Biochemist: How does a binder grip a sheet surface where greasy side chains lie among charged ones? It has to cover the first kind without stranding the second.

Structural biologist: That is the problem on this thioesterase domain-containing protein from Campylobacterales, and the candidate is a helical minibinder of 84 residues. All structures and binding effects here are inferred by computation, not observed.

Biochemist: The target sequence is: MTTQEIHFLKHIKAELIDYSEGFAVLAFDIEDLHKQHLGMVHGGAIATLADNAGWYAVRSLLSSEQSSVTIELKVNFLKPVAGEMLRAEARVVNRTKRTAFTVIELFCKDLLVAYATATFAINEERKLTQSVHSE

The starting binder is: SGEELERLMRELRRAVEGARTEAEKAQALFLIHRGVNRFARSYGVEFPEIQERFGEIRRVAATDLRAALRVADAFLREVLRRNQ

Here is the predicted structure of the unmutated complex.
């Protein structure tokens, strides 16, 4: 499972750097495609990176029979983002059977530039249990 | 290449040696992981194998960031050897 296999992450050129139980690091090199007309990284690009980092952190705890979708994302934009790279560090803080709550910290180098929280709904895939109950 | 690996290691060493605060150390560790990921992937190493090494690198880095860099260097030299 890599960022090369997810079309949306490829579109923003995000790279999965680290992926372990309840934790993920995603990053992109800052390019013109990430920027608003004033030269700073667009809030939408920051939010997209945060959301995907949270998603991977949750994904790391799920079985192949489970999936998740974002139901809430809140991003605090703490500092203008410029420079060479933006990284997002996400961790699952709490998980129930149906939800996961994550915290995502975003850095330019060693500087915290954004802070996010996200909640994901966890769904069970039921394709195998779709058997007709014809007995 | 071996030359690319030596350039990467010089850059990472500078980051490691310059890291004083916990935030700077976290940035240095991030740079190690990114460098390892990019170099190993360029030689066709799949992400699961790289992730196993990240576990070791993280554990070592908790107490000795320079030692973590040596673990990364050893892994990447192995990657280079297997592709000769």
């Amino acid at each position: 499972m890599t960022t090369q296999e997810i079309h949306f992450l490829k579109h923003i050129k995000a790279e999965l750097i680290d992926y372990s139980e309840g934790f993920a690091v995603l990053a992109f090199d800052i390019e013109d495609l990430h920027k608003q007309h004033l030269g700073m990284v667009h809030g939408g690009a920051i939010a997209t990176l945060a959301d995907n980092a949270g998603w991977y952190a949750v994904r790391s705890l799920l079985s192949s029979e489970q999936s998740s979708v974002t139901i809430e994302l809140k991003v605090n934009f703490l500092k203008p983002v410029a420079g060479e790279m933006l990284r997002a560090e996400a961790r699952v803080v709490n998980r129930t059977k149906r939800t996961a709550f994550t915290v995502i910290e975003l850095f330019c180098k060693d500087l915290l530039v954004a802070y996010a929280t996200a909640t994901f709904a966890i769904n069970e895939e039921r394709k195998l249990t779709q058997s007709v109950h014809s007995e | 290449s071996g030359e690319e690996l030596e350039r990467l290691m010089r850059e990472l060493r500078r980051a490691v040696e310059g890291a004083r605060t916990e935030a700077e150390k976290a940035q240095a560790l991030f740079l190690i992981h990114r460098g390892v990921n990019r170099f190993a992937r360029s030689y066709g190493v799949e992400f699961p194998e790289i992730q196993e090494r990240f576990g070791e690198i993280r554990r070592v880095a908790a107490t000795d960031l320079r030692a973590a860099l040596r673990v990364a260097d050893a892994f990447l030299r192995e990657v280079l050897r297997r592709n000769q």

How do they meet?

Structural biologist: Binder helix 2 crosses the target's strands, with Phe30 on a patch formed by target Ile17, Val25, Ala27, Met85 and Arg87. Binder Arg34 and Arg38 reach the acidic target residues Asp29 and, for Arg38, Glu15. Helix 3 follows the target strand from Leu16 to Tyr19.

Biochemist: What does p.Glu24Val/p.Pro48Glu do to the binder?

Structural biologist: Computed binding goes up sharply. Glu24, on helix 2, sits near the like charge of target Asp110, whereas valine rests against that residue, plausibly relieving repulsion. Position 48, on helix 3, has no lasting target contact either way. Binder His33 also settles onto target Ile17 and Asp18, hydrogen-bonding to the Ile17 backbone, and binder Asn37 shifts its backbone bond from Leu16 to Ile17. The credit cannot be divided, but both substitutions enter the current lead.

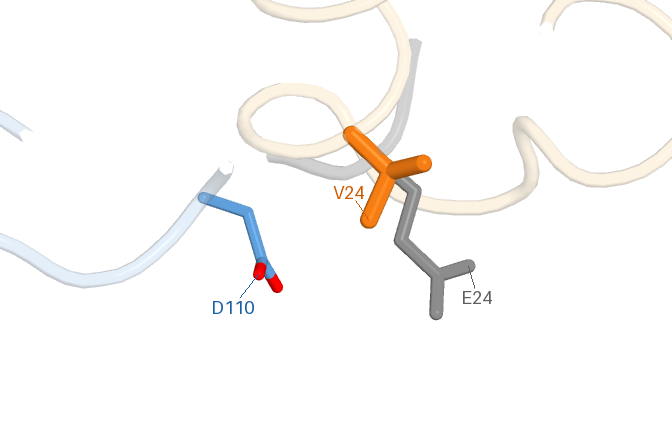
The p.Glu24Val site beside target Asp110, with the old side chain gray, the new one orange and target residues blue. Only one of the repeated predictions is pictured each time, with dashes for its possible hydrogen bonds; the discussion ignores those that don't recur across predictions.

Biochemist: And p.Ala26Val/p.Phe30Leu, both on helix 2?

Structural biologist: That mutant is much less likely to bind, by the model. Ala26 only grazes target Arg87, while Phe30 covers the hydrophobic patch. The mutant has no reliable placement, so its contacts are unknown. Leucine may fill the patch poorly, or valine may crowd it.

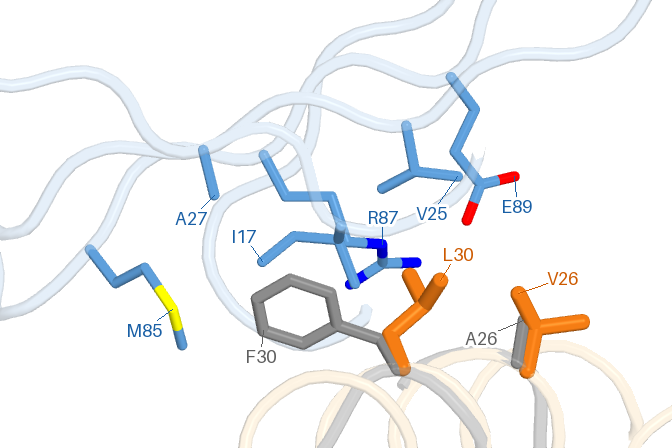
The p.Ala26Val/p.Phe30Leu mutant laid onto the earlier pose, by target Ile17, Val25, Ala27, Met85 and Arg87.

Biochemist: What about p.Phe30Gln/p.Asn37Val?

Structural biologist: It is expected to be a far weaker binder, and no trustworthy pose emerges. Glutamine would bring a polar amide to the greasy patch, and valine cannot replace the hydrogen bond from Asn37 to the target's Ile17 backbone. Either could be costly.

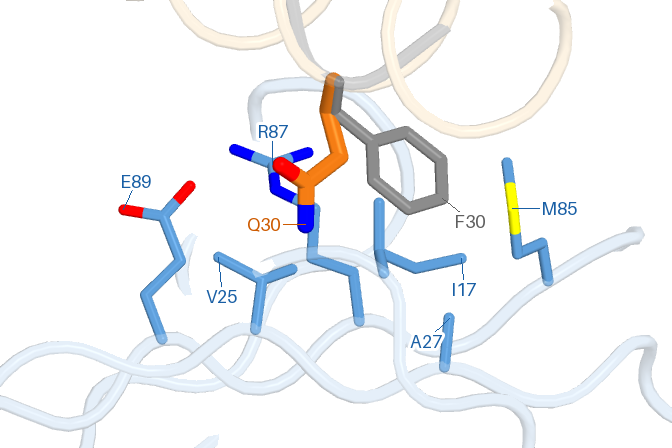
The p.Phe30Gln substitution laid onto the earlier pose, near target Ile17, Val25, Ala27, Met85 and Arg87.

Biochemist: How does p.Ala23Tyr/p.Glu48Asp fare?

Structural biologist: Computed binding goes down steeply. Ala23, on helix 2, scarcely reaches target Asp110; tyrosine extends to target Phe107, and Asp48 just brushes target Thr2. Binder His33 loses its hold on Ile17 and hydrogen-bonds to Asp18 instead. The bulky ring may displace the helix, though aspartate, a poor helix former, could contribute.

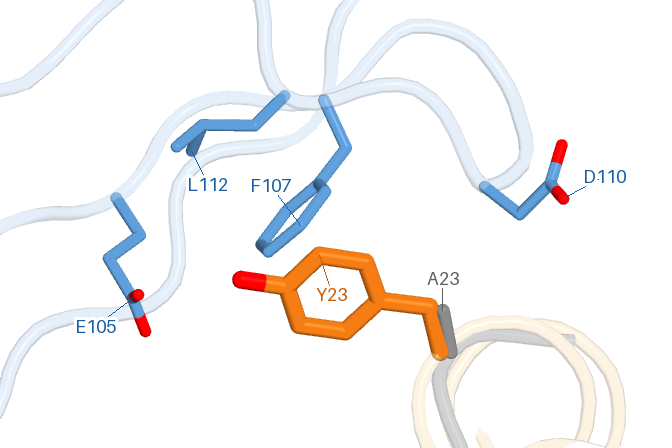
The p.Ala23Tyr site with target Glu105, Phe107, Asp110 and Leu112.

Biochemist: And p.Phe30Tyr by itself?

Structural biologist: The mutant is expected to be a weaker binder. The ring keeps most of its partners but loses target Val25, and binder His33 lets go of Ile17. Since only a hydroxyl is added, I infer that the patch has little room for a polar tip.

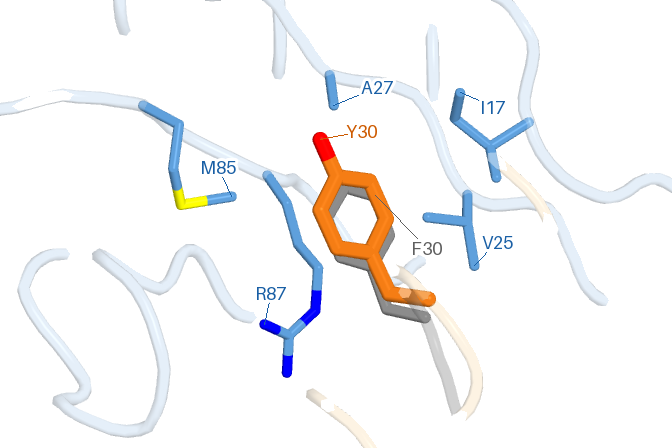
The p.Phe30Tyr site among target Ile17, Val25, Ala27, Met85 and Arg87.

Biochemist: What happens with p.Ala23His?

Structural biologist: By the model, it is less likely to bind. Unlike alanine, histidine lies against target Phe107 and Asp110 and hydrogen-bonds to the Asp110 backbone, while binder Phe47 picks up target Met1. Those gains do not explain the decline, and alanine stays.

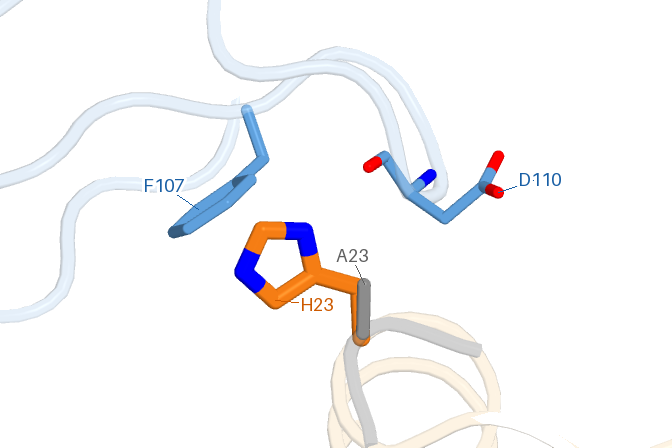
The p.Ala23His site next to target Phe107 and Asp110.

Biochemist: What does p.His33Val do, along helix 2?

Structural biologist: Computed binding goes down a long way. Valine still touches target Ile17 and Asp18, but it cannot make histidine's hydrogen bond to the Ile17 backbone, and binder Asn37 loses its own bond there. Packing alone seems insufficient beside this polar strand edge.

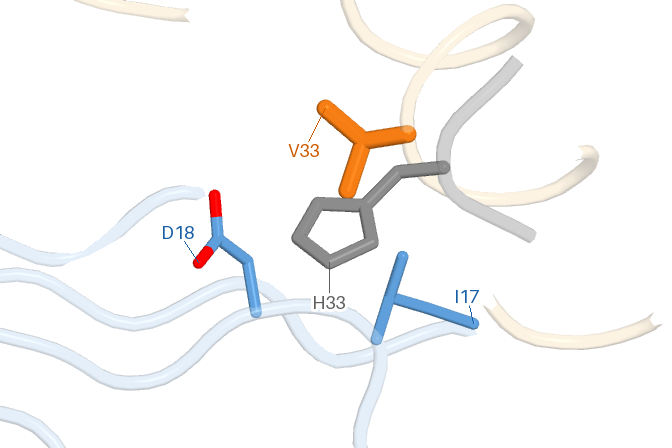
The p.His33Val site against target Ile17 and Asp18.

Biochemist: And two aromatic substitutions, p.His33Phe/p.Gln51Trp?

Structural biologist: The mutant is expected to be a much weaker binder, and it docks differently. Phe33 gives up histidine's hydrogen bond and only skims target Glu15, Leu16 and Ile17. On helix 3, Gln51 bonds to the target's Tyr19 backbone, whereas tryptophan lies over Ile17, Ala27, Met85 and their neighbors, bonding to Asp29. It may be competing for the patch that binder Phe30 normally covers.

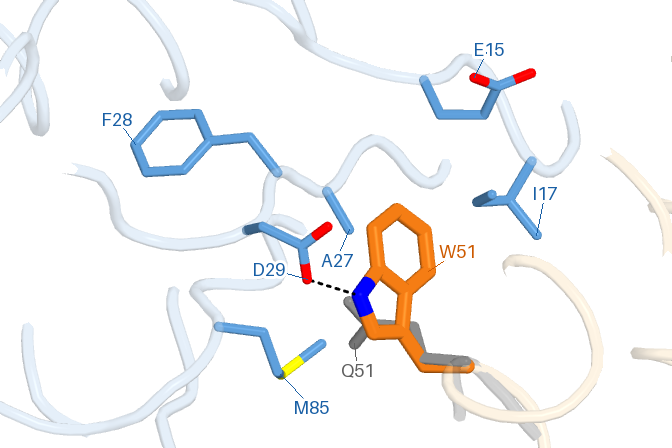
The p.Gln51Trp site, with the old binder laid onto the new pose, by target Glu15, Ile17, Ala27, Phe28, Asp29 and Met85.

Biochemist: How about p.Gln27Asn, on helix 2?

Structural biologist: This one is more likely to bind, by the model, and becomes the current lead. Both amides hydrogen-bond to target Arg87 and lean on target Lys109, so the contacts offer no explanation. Perhaps the shorter side chain sacrifices less flexibility to do the same job.

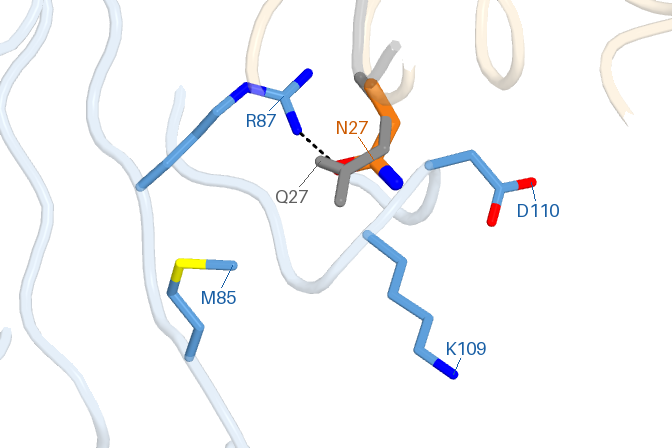
The p.Gln27Asn site with target Met85, Arg87, Lys109 and Asp110.

Biochemist: What follows from p.Asn27Ser/p.Arg38Gln?

Structural biologist: Computed binding goes down heavily. Serine hardly reaches target Arg87 or Lys109, and the hydrogen bond disappears. Gln38 keeps a hydrogen bond to target Glu15 but cannot form arginine's salt bridges with Glu15 and Asp29. Binder Arg34 now pairs with Glu15, apparently without compensating. Both losses are plausible causes.

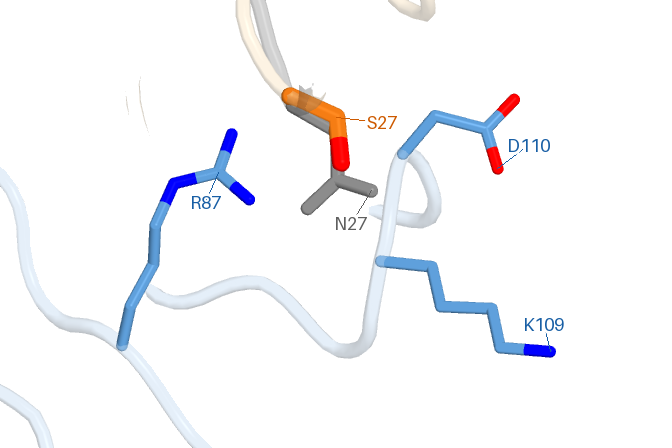
The p.Asn27Ser site near target Arg87, Lys109 and Asp110.

Biochemist: And p.Asn37Phe/p.Glu48Pro?

Structural biologist: The model makes it far less likely to bind. Phe37 rests on target Ile17 in place of asparagine's backbone hydrogen bond. Binder Phe30 and His33 both lose Ile17, although binder Phe54 gains it and Asp18. The restored proline has no persistent target contact, so any effect from it is probably on helix 3 itself.

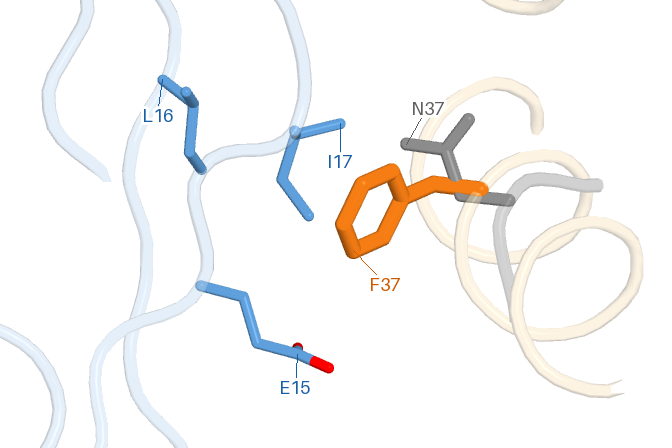
The p.Asn37Phe site beside target Glu15, Leu16 and Ile17.

Biochemist: What about p.Arg38Ile/p.Glu46Ser?

Structural biologist: It is expected to be a weaker binder. Isoleucine makes only glancing contact with target Glu15, and the salt bridges from position 38 vanish, even as binder Arg34 again takes up Glu15. Position 46, in a loop, stays clear of the target. The lost positive charge is the likelier cause, though it is not isolated.

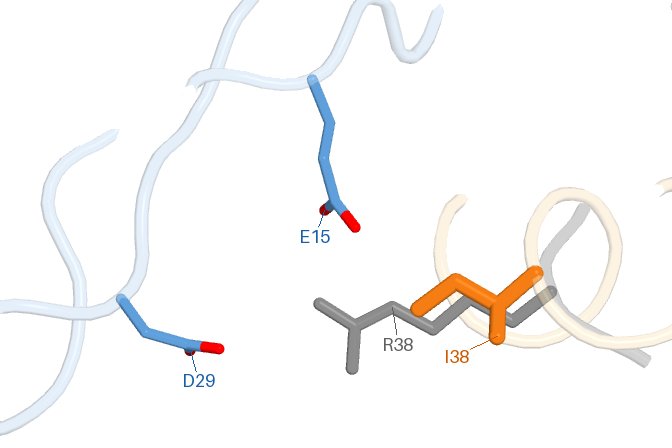
The p.Arg38Ile site facing target Glu15 and Asp29.

Biochemist: How does p.Asn27Asp/p.Phe30Val turn out?

Structural biologist: Computed binding goes down greatly, and the mutant cannot be placed with confidence. Aspartate could in principle pair with target Arg87 or Lys109, the partners of Asn27, but valine is much smaller than the ring covering the patch. I suspect the lost ring, so this says little about aspartate alone.

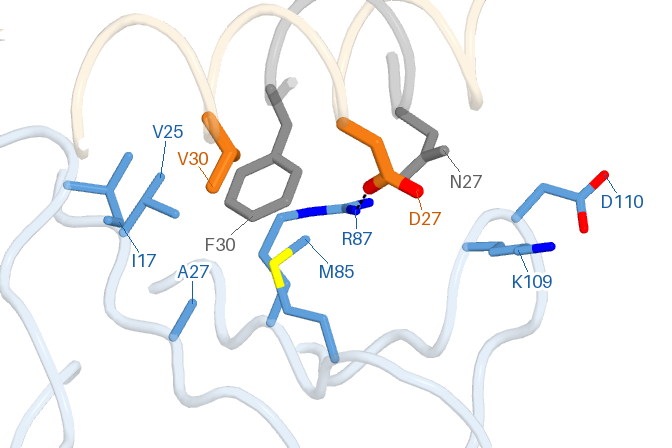
The p.Asn27Asp/p.Phe30Val sites with target Ile17, Val25, Ala27, Met85, Arg87 and Lys109.

Biochemist: And p.His33Tyr/p.Glu48Ser?

Structural biologist: That mutant is much less likely to bind, by the model. Tyrosine still covers target Ile17 and Asp18, but its hydroxyl does not replace histidine's bond to the backbone. Ser48, like glutamate, has no settled target partner. The result resembles that of valine at 33, although serine could also loosen helix 3.

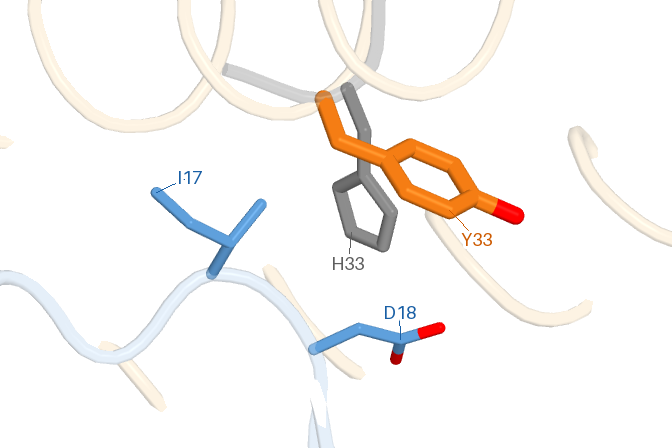
The p.His33Tyr site over target Ile17 and Asp18.

Biochemist: What does p.Phe30Lys do?

Structural biologist: It is expected to be a far weaker binder, with no dependable pose. Lysine would replace a flat ring with a flexible, charged chain on a mostly hydrophobic patch, close to positive target Arg87. Poor packing and repulsion are both reasonable inferences.

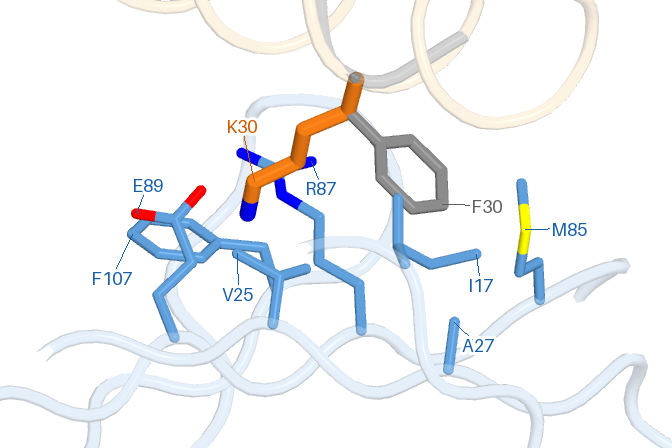
The p.Phe30Lys mutant laid onto the earlier pose, among target Ile17, Val25, Ala27, Met85 and Arg87.

Biochemist: And p.His33Lys/p.Phe54Ile?

Structural biologist: Computed binding goes up, and both substitutions join the current lead. Lysine keeps the packing on target Ile17 and Asp18 and trades the backbone hydrogen bond for a salt bridge with Asp18. On helix 3, Ile54 touches Asp18, where Phe54 has no stable contact in the previous lead. Binder Gln51 shifts from Asp18 to the Ile17 backbone, and binder Arg58 gains a bond to target Ser20. Position 33 may accept different polar links to this strand, but the gain belongs to the pair.

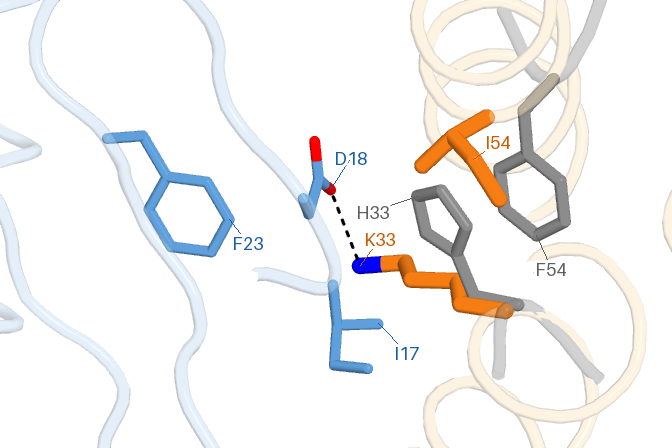
The p.His33Lys/p.Phe54Ile sites with target Ile17, Asp18 and Phe23.

Biochemist: What about p.Val24Gln?

Structural biologist: Computed binding stays about level, so valine remains. Glutamine rests on target Asp110 as valine does, and binder Ala23 now touches it too. Since a polar, neutral residue serves equally well, avoiding negative charge here may matter more than being hydrophobic.

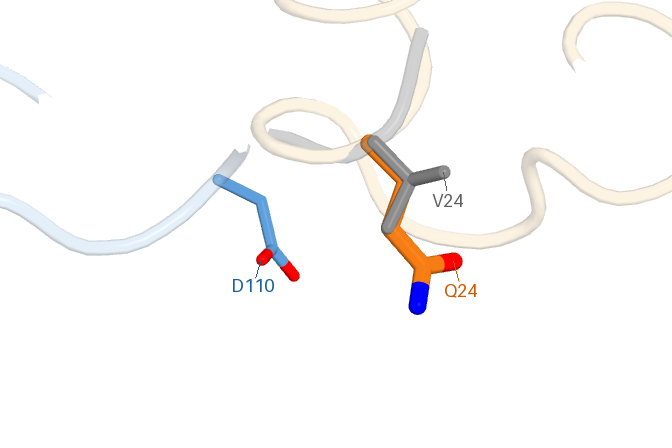
The p.Val24Gln site beside target Asp110.

Biochemist: Which design comes out best overall?

Structural biologist: The one carrying p.Glu24Val/p.Gln27Asn/p.His33Lys/p.Pro48Glu/p.Phe54Ile. It is expected to be a much stronger binder than the start, and its interface is predicted with confidence.

Its sequence is: SGEELERLMRELRRAVEGARTEAVKANALFLIKRGVNRFARSYGVEFEEIQERIGEIRRVAATDLRAALRVADAFLREVLRRNQ

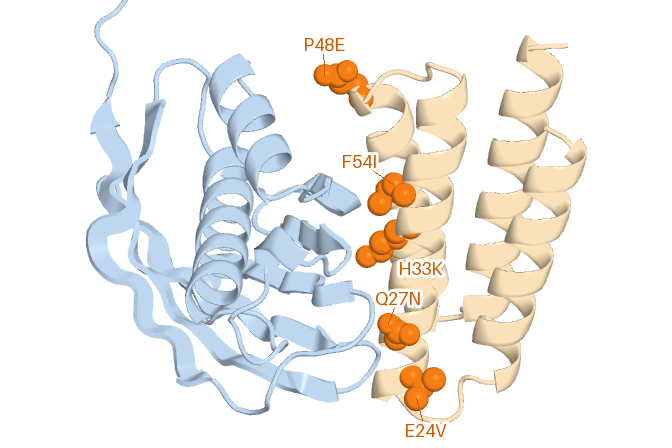
The whole final complex, with the target pale blue, the binder pale orange and side chains that differ from the start as orange spheres.

Biochemist: So what does this target want from a binder?

Structural biologist: The predictions favor phenylalanine at binder position 30, over target Val25, Ala27, Met85 and Arg87. Even tyrosine lowers computed binding, and every mutant lacking a ring there loses a reliable pose.

Along the target strand, they favor polar partners: lysine at 33 for Asp18, alongside isoleucine at 54, and amides at 37 and 51 for the backbone. Arginine at 38 suits target Glu15 and Asp29. Binder Arg34, Phe47 and Arg58 also support the modelled interface, though none is varied.

At the other end, they favor asparagine at 27 for target Arg87, a neutral residue at 24 beside Asp110, and a small one at 23. The things to avoid are bulk at 23, an acid at 24, loss of the charge at 38, and hydrophobic or aromatic replacements at 33, 37 and 51, bearing in mind that several of these lessons rest on paired substitutions.